Side-chain swaps in a nanobody designed against Spx

The target was the transcriptional regulator Spx from Lactococcus taiwanensis.

Target sequence: MIKFYFTTSSGSCRKAKAWLLKNNLPFEEINLKTTRLTKEELLHILSLTQNGTHEIISKGGKAYKSLSVDLEQMTLNELFDVLNQNRLLLKRPLLVDEDRLLIGYNEDDIRKFIPRHIRRIHKAQIDQQLSQEILQYN

Starting nanobody, numbered sequentially along the chain: EVQLVESGGGLVQPGGSLRLSCAASGGLSGIRNLGWFRQAPGKEREFVAAIILKNGLTAYADSVKGRFTISADNSKNTAYLQMNSLKPEDTAVYYCAKLLLGGAKDWGQGTLVTVSS

Modelled complex:
């Protein structure tokens, strides 16, 4: 089950939701303004990052600049508390399942959430359609 | 499947120390996050400590912060919980588990820790 972490004011979140609906992928919506993170959720998200905490934190705002501790020096307890005091520090959207994490909307990267056998079927159908179109214009 | 086996429990006096072990059959390589939990008689199982194996980040329950330390040794395929300054309220069966998006899974059998004078 895909967990979709979002805010209603984000255009990237709307694009990601539209993509999930178009592809008939089941997901659970988690509104970051109204829902607290659990420690298990944060641990899991961080375990899927390549480079840790800084990948999921938005660094452009006053909330980030007001942090008294460097992100690389934060414990998980400190990070959990900081994020739940200001969940808008998280980059958006976040799409998370057991094995995959997407940070922000990216039209190509989001396709990793389509089951692999379905991606292979779609590719074969596209290749067959292109071959038929090419033959049609001979 | 990975199986987790806890060991190292026993009887200890208040103020004493114990080190619990969580041995992973098949090794730690298939596990992203490990957690320790405990259950005292008549109480619900509660979170104690967790570690992200990839980067070593740790989290602790407030009741054990500063006294307990979680760690892992990949060469021994084992995670540890070092428990110092033990109190009678730390008496419980301690469990090791994998931590996943849906919660804790693949619980071990537990190891009993009794803190009593």
């Amino acid at each position: 089950m895909i967990k979709f972490y979002f805010t209603t004011s984000s255009g990237s979140c709307r694009k990601a939701k539209a993509w999930l609906l178009k592809n008939n992928l089941p997901f659970e919506e988690i509104n970051l303004k109204t829902t607290r993170l659990t420690k298990e959720e944060l641990l899991h998200i961080l375990s899927l990052t390549q480079n840790g905490t800084h990948e999921i934190i938005s660094k452009g705002g006053k909330a980030y600049k007001s942090l008294s501790v460097d992100l690389e020096q934060m414990t998980l307890n400190e990070l959990f508390d900081v994020l739940n005091q200001n969940r808008l520090l998280l980059k958006r959207p976040l799409l998370v399942d057991e094995d995959r994490l997407l940070i922000g909307y990216n039209e190509d990267d989001i396709r990793k959430f389509i089951p692999r056998h379905i991606r292979r079927i779609h590719k074969a159908q596209i290749d067959q359609q292109l071959s038929q179109e090419i033959l049609q214009y001979n | 499947e990975v199986q987790l086996v806890e060991s190292g429990g026993g009887l200890v006096q208040p103020g004493g120390s114990l080190r619990l072990s969580c041995a992973a059959s098949g090794g730690l390589s298939g596990i992203r996050n490990l957690g320790w939990f405990r259950q005292a008689p008549g109480k619900e199982r509660e979170f104690v400590a967790a570690i992200i194996l990839k980067n070593g980040l740790t989290a602790y329950a407030d009741s054990v912060k500063g006294r307990f330390t979680i760690s892992a040794d990949n060469s021994k395929n084992t995670a540890y919980l070092q428990m110092n300054s033990l109190k009678p309220e730390d008496t419980a069966v301690y469990y090791c588990a994998k931590l996943l998006l849906g919660g804790a899974k693949d619980w071990g059998q537990g190891t009993l820790v009794t803190v009593s004078s």

All structures and outcomes described here were computed, and none was tested experimentally.

Trial 1 swapped I to E at position 52, in the nanobody's CDR2, and was predicted to be deleterious. A hydrophobic side chain gave way to an acidic one, but neither design had a reliable placement on the target, so contacts could not explain the difference. The starting design remained the reference.

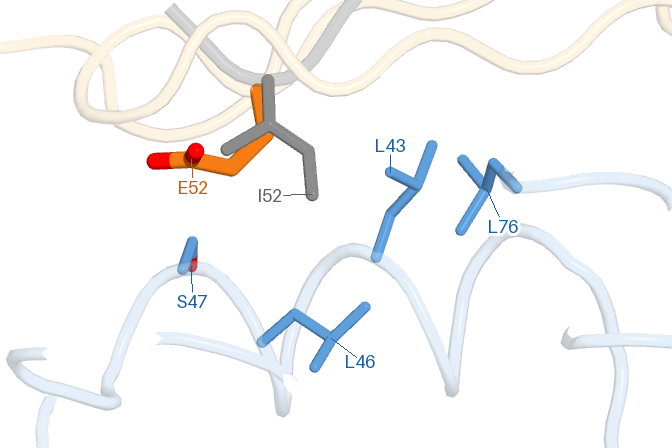
The swap of I to E at position 52 near target L43, L46, S47 and L76, with the old side chain in gray, the new one in orange and target residues in blue. Each close-up shows one of several predicted models, with close polar atoms joined by dashes; only those that persist from model to model count as bonds in the text.

In trial 2, R to H at position 32, in CDR1, weakened the modelled interaction. Histidine is shorter than arginine and mostly uncharged, but with the binding geometry still uncertain, no particular contact could be blamed. The swap was dropped.

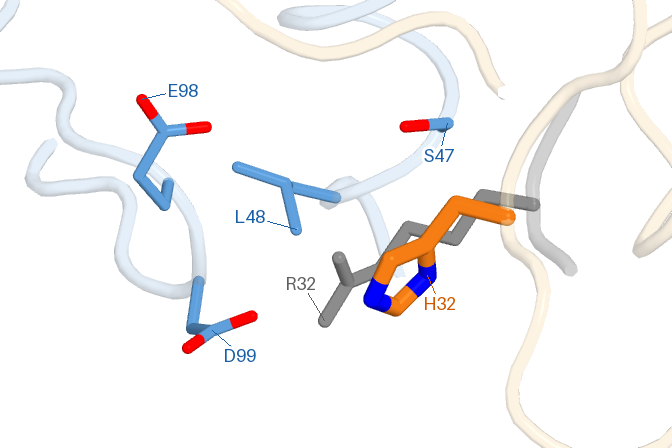
The swap of R to H at position 32, with target S47, L48, E98 and D99.

Trial 3 changed L to P at position 101, in CDR3, and the variant was predicted to bind worse. Proline restricts the backbone and removes its amide hydrogen. Whether that mattered was unclear, since this variant also lacked a dependable pose, and the reference stayed as it was.

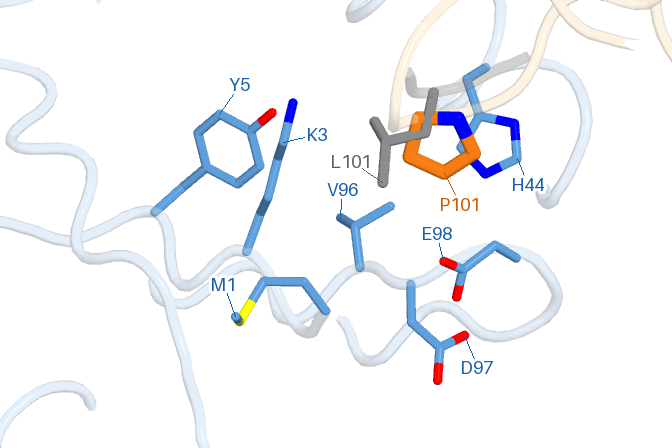
The swap of L to P at position 101, with target K3, Y5, H44, V96, D97 and E98.

Trial 4 swapped G to S at position 102, also in CDR3, and was predicted to be beneficial. The nanobody now took up a credible pose, in which S102 hydrogen-bonded through both backbone and side chain to E98, in an acidic loop of the target. Serine supplies a hydroxyl and is less flexible than glycine, and either property may have helped to settle CDR3. This design became the reference.

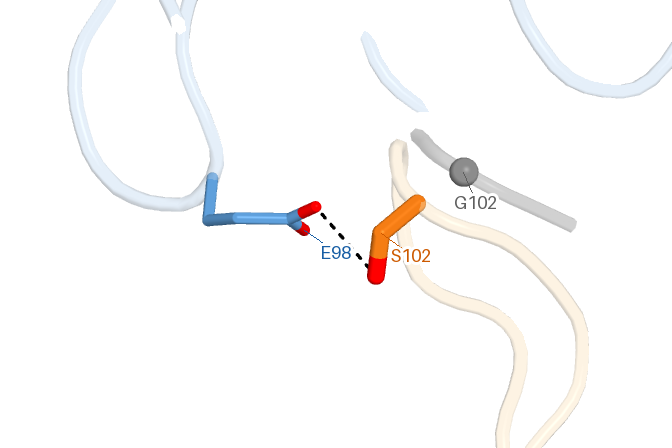
The swap of G to S at position 102, with target E98.

With L to R at position 101 in trial 5, the modelled interaction got much weaker. In the reference, L101 lay against the target's strand residues K3 and V96, helical H44 and loop residue D97, while its backbone hydrogen-bonded to E98. The arginine variant had no reliable pose. Despite the acidic residues nearby, this site probably suited a compact nonpolar group better than a long cation beside target K3. L101 was retained.

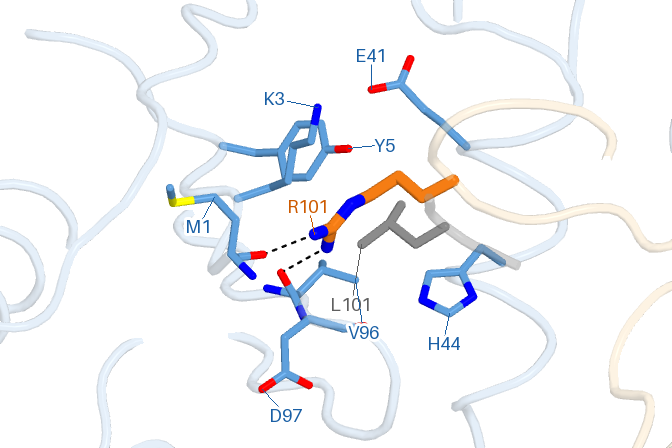
The swap of L to R at position 101, with target K3, Y5, E41, H44, V96 and D97.

Trial 6 combined N to A at position 33, in CDR1, with L to Y at position 101, and the pair was predicted to be strongly deleterious. N33 had rested on target L43 and hydrogen-bonded to S47 in the same helix. Alanine could not offer that side-chain bond, and tyrosine may have been too bulky for the leucine's site. The pose became uncertain, but the two effects could not be separated. Neither swap was kept.

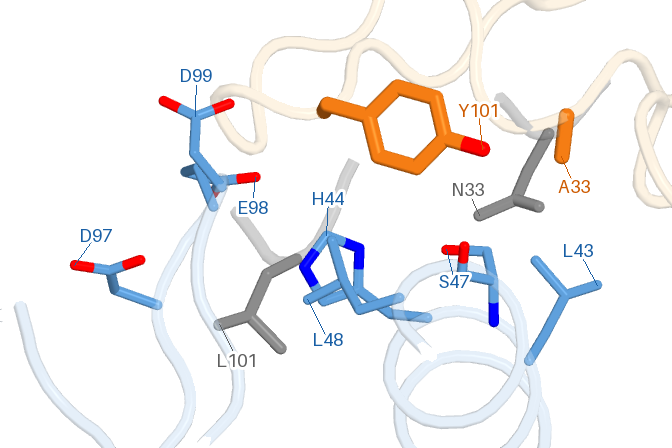
The swaps of N to A at position 33 and L to Y at position 101, with the variant laid onto the earlier design's pose near target L43, H44, S47, D97 and E98.

Trial 7 paired R to K at position 32 with L to Y at position 101, giving a variant predicted to bind far worse. R32 had lain along target S47 and L48, hydrogen-bonded to the backbone of E98 and formed a salt bridge with D99. Lysine keeps the charge but lacks the broad guanidinium group that can engage several partners at once. The variant could not be placed with confidence and was discarded. Tyrosine was common to this trial and the previous one, which made it suspect, although it was never tried alone.

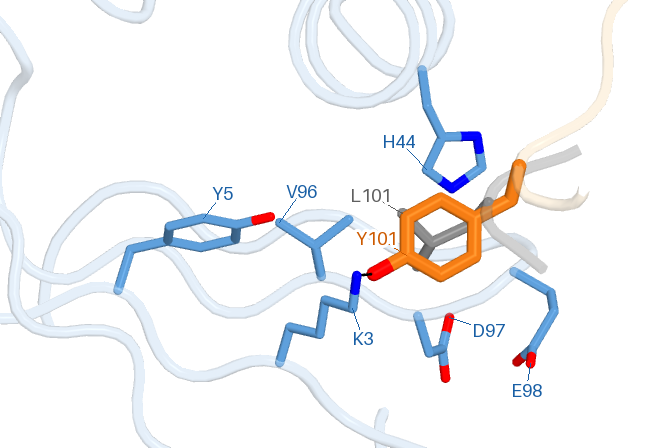
The swap of L to Y at position 101, with target K3, Y5, H44, V96, D97 and E98.

In trial 8, K to L at position 54, in CDR2, made the modelled interaction much weaker. K54 had donated a hydrogen bond to the backbone of target T49, in the loop just beyond the helix carrying S47. A leucine side chain cannot do this, which may explain why no dependable pose remained. The reference kept its lysine.

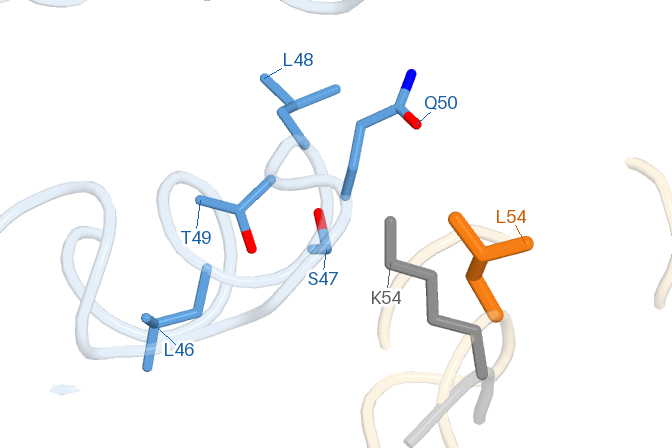
The swap of K to L at position 54, with target L46, S47, L48, T49 and Q50.

Trial 9 swapped T to A at position 58, in CDR2, and the design was predicted to bind better. T58 had formed a main-chain hydrogen bond with the backbone of target L76, whereas A58 only grazed L76 and N77. Elsewhere, the nanobody's framework F47 gained packing against target K39, and its K54 against target S47. The smaller residue may have let the nanobody shift slightly, trading a local bond for a better overall fit. This design, carrying A58 and S102, became the reference.

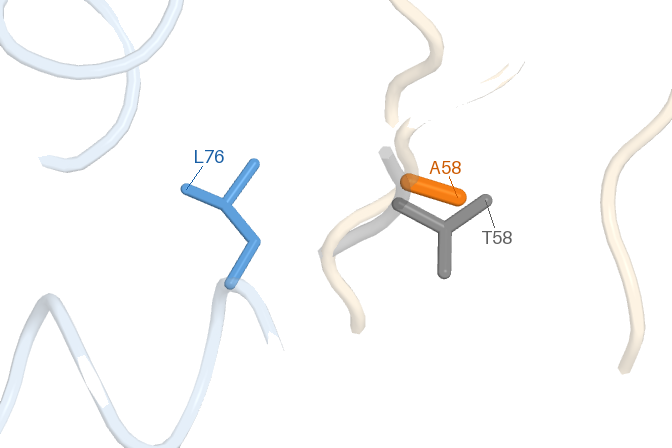
The swap of T to A at position 58, with target L76.

The swap in trial 10, N to Q at position 33, was predicted to be highly deleterious. The asparagine's contacts with target L43 and S47 gave way to an uncertain pose. Glutamine carries the same amide on a chain one methylene longer, so the hydrogen bond to S47 probably depended on reach as well as polarity. N33 stayed.

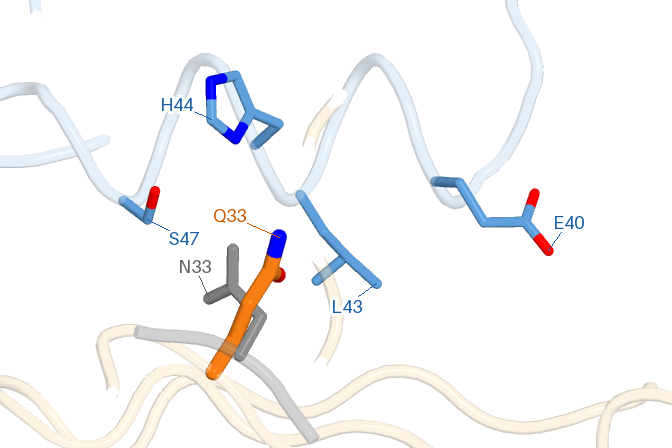
The swap of N to Q at position 33, with target E40, L43, H44 and S47.

Trial 11 changed L to T at position 99, in CDR3, and the modelled interaction weakened sharply. The leucine had made no consistent contact with the target, and the threonine only brushed E40. The nanobody's framework D62 gained a salt bridge with target K39, while its L57 lost packing against target L76. These changes did not clearly account for so large an effect, and the variant was set aside.

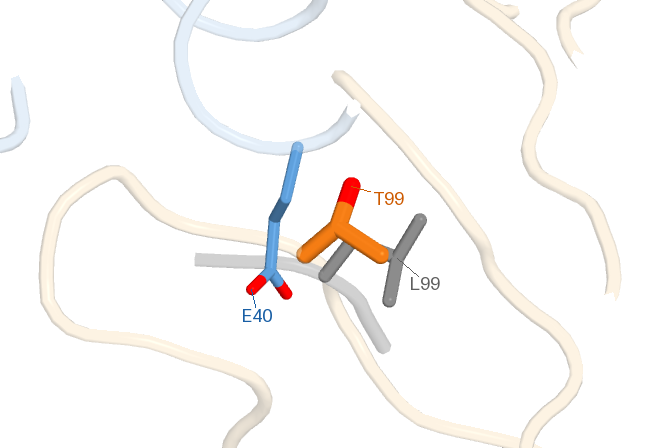
The swap of L to T at position 99, with target E40.

Trial 12 combined L to T at position 99 with L to G at position 100, and together they were predicted to be beneficial. T99 again brushed target E40, and G100, like the leucine before it, made only glancing contact with H44 and E98. The bridge from nanobody D62 to target K39 reappeared, F47 gained packing against target E40, and this time L57 kept its contact with L76. Comparison with trial 11 showed that glycine was favorable in the presence of T99, perhaps because it freed CDR3 to accommodate the branched threonine. Its effect alone was not tested. Both swaps entered the reference.

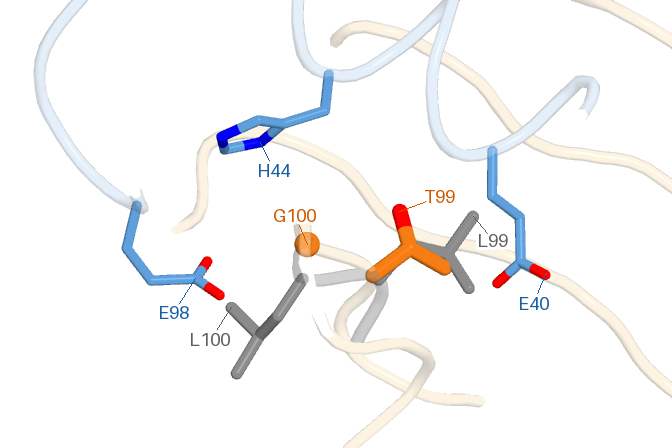
The swaps of L to T at position 99 and L to G at position 100, with target E40, H44 and E98.

Trial 13 applied L to P at position 101 to the updated reference, and the variant was predicted to bind worse. Proline packed against target K3, H44, D97 and E98 and gained a backbone hydrogen bond to K3. However, it lost the leucine's contact with V96 and its backbone bond to E98, and the neighboring S102 also lost its bonds to E98. The missing amide hydrogen and constrained ring probably disrupted the way CDR3 held this glutamate. The swap was not adopted.

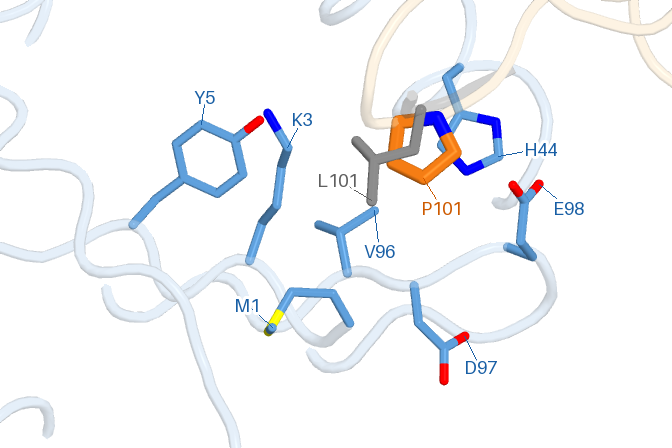
The swap of L to P at position 101, with target K3, Y5, H44, V96, D97 and E98.

In trial 14, R to H at position 32 gave a weaker modelled interaction. Histidine still touched target L48, but its link to D99 was a hydrogen bond in place of a salt bridge, and the contacts with S47 and the E98 backbone disappeared. New contacts from nanobody A59 to target L43, and from the L101 backbone to target K3, apparently did not make up for the arginine's reach and charge. The reference was unchanged.

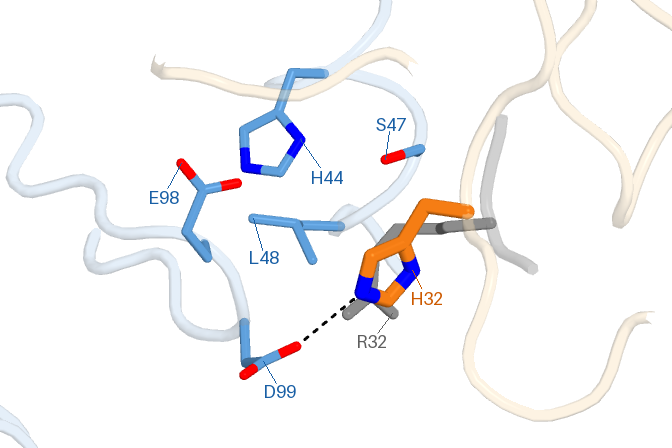
The swap of R to H at position 32, with target H44, S47, L48, E98 and D99.

Trial 15 combined R to H at position 32 with L to P at position 101, and was predicted to be deleterious. As with the single swaps, H32 lost the salt bridge to target D99, P101 no longer touched V96, and the hydrogen bonds from positions 32, 101 and 102 to E98 were gone. Nanobody K105 gained a salt bridge with E98, but framework K65 lost contact with target N77. Neither swap rescued the other, and the variant was dropped.

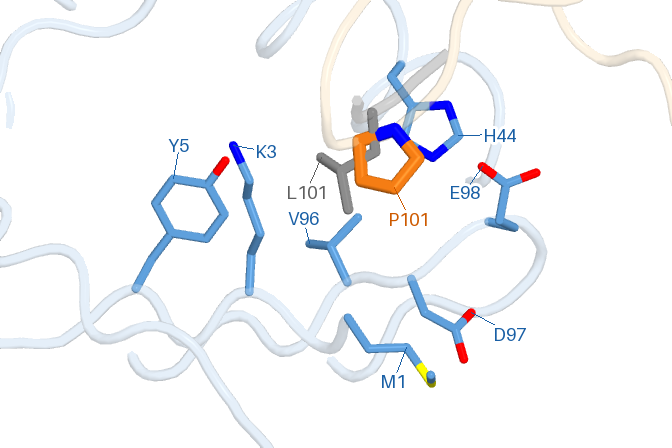
The swap of L to P at position 101, with target K3, Y5, H44, V96, D97 and E98.

The best design overall came from trial 12 and carried T to A at position 58, L to T at position 99, L to G at position 100 and G to S at position 102. It was predicted to bind far better than the starting nanobody, with moderate confidence in the modelled interface.

Final nanobody: EVQLVESGGGLVQPGGSLRLSCAASGGLSGIRNLGWFRQAPGKEREFVAAIILKNGLAAYADSVKGRFTISADNSKNTAYLQMNSLKPEDTAVYYCAKTGLSGAKDWGQGTLVTVSS

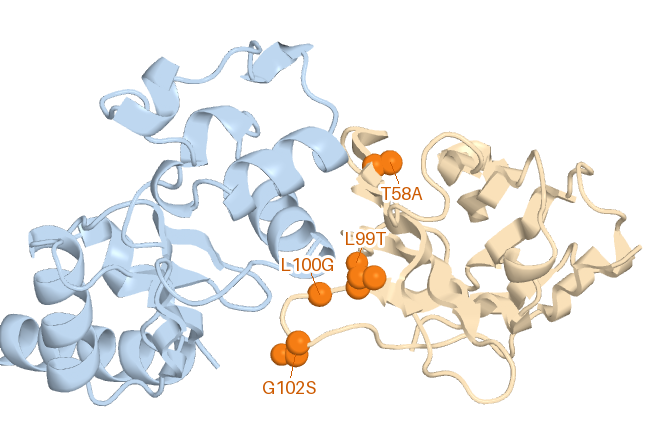
The whole final complex, with the target in pale blue, the nanobody in pale orange and the side chains that differ from the start as orange spheres.

The predictions favored a binder that engaged the target's acidic loop with a long, positively charged R32, a small hydroxyl at S102 and a free backbone amide at L101, whose nonpolar side chain fitted beside target K3, H44 and V96. Around target S47 and T49, they favored the short amide of N33 and a hydrogen-bond donor at K54. In the final model, nanobody I52 packed against target L43, L46 and S47, and L57 against L76. The framework added aromatic packing from F37 and F47 near target K39 and E40, an acidic D62 opposite K39, and contacts from Y60 and K65 to N77, although these positions were never varied. Small residues were favored at position 58 and, alongside T99, at position 100. The predictions argued against glutamate at 52, histidine at 32, glutamine at 33, leucine at 54, arginine or proline at 101, and T99 without G100, and less certainly against tyrosine at 101.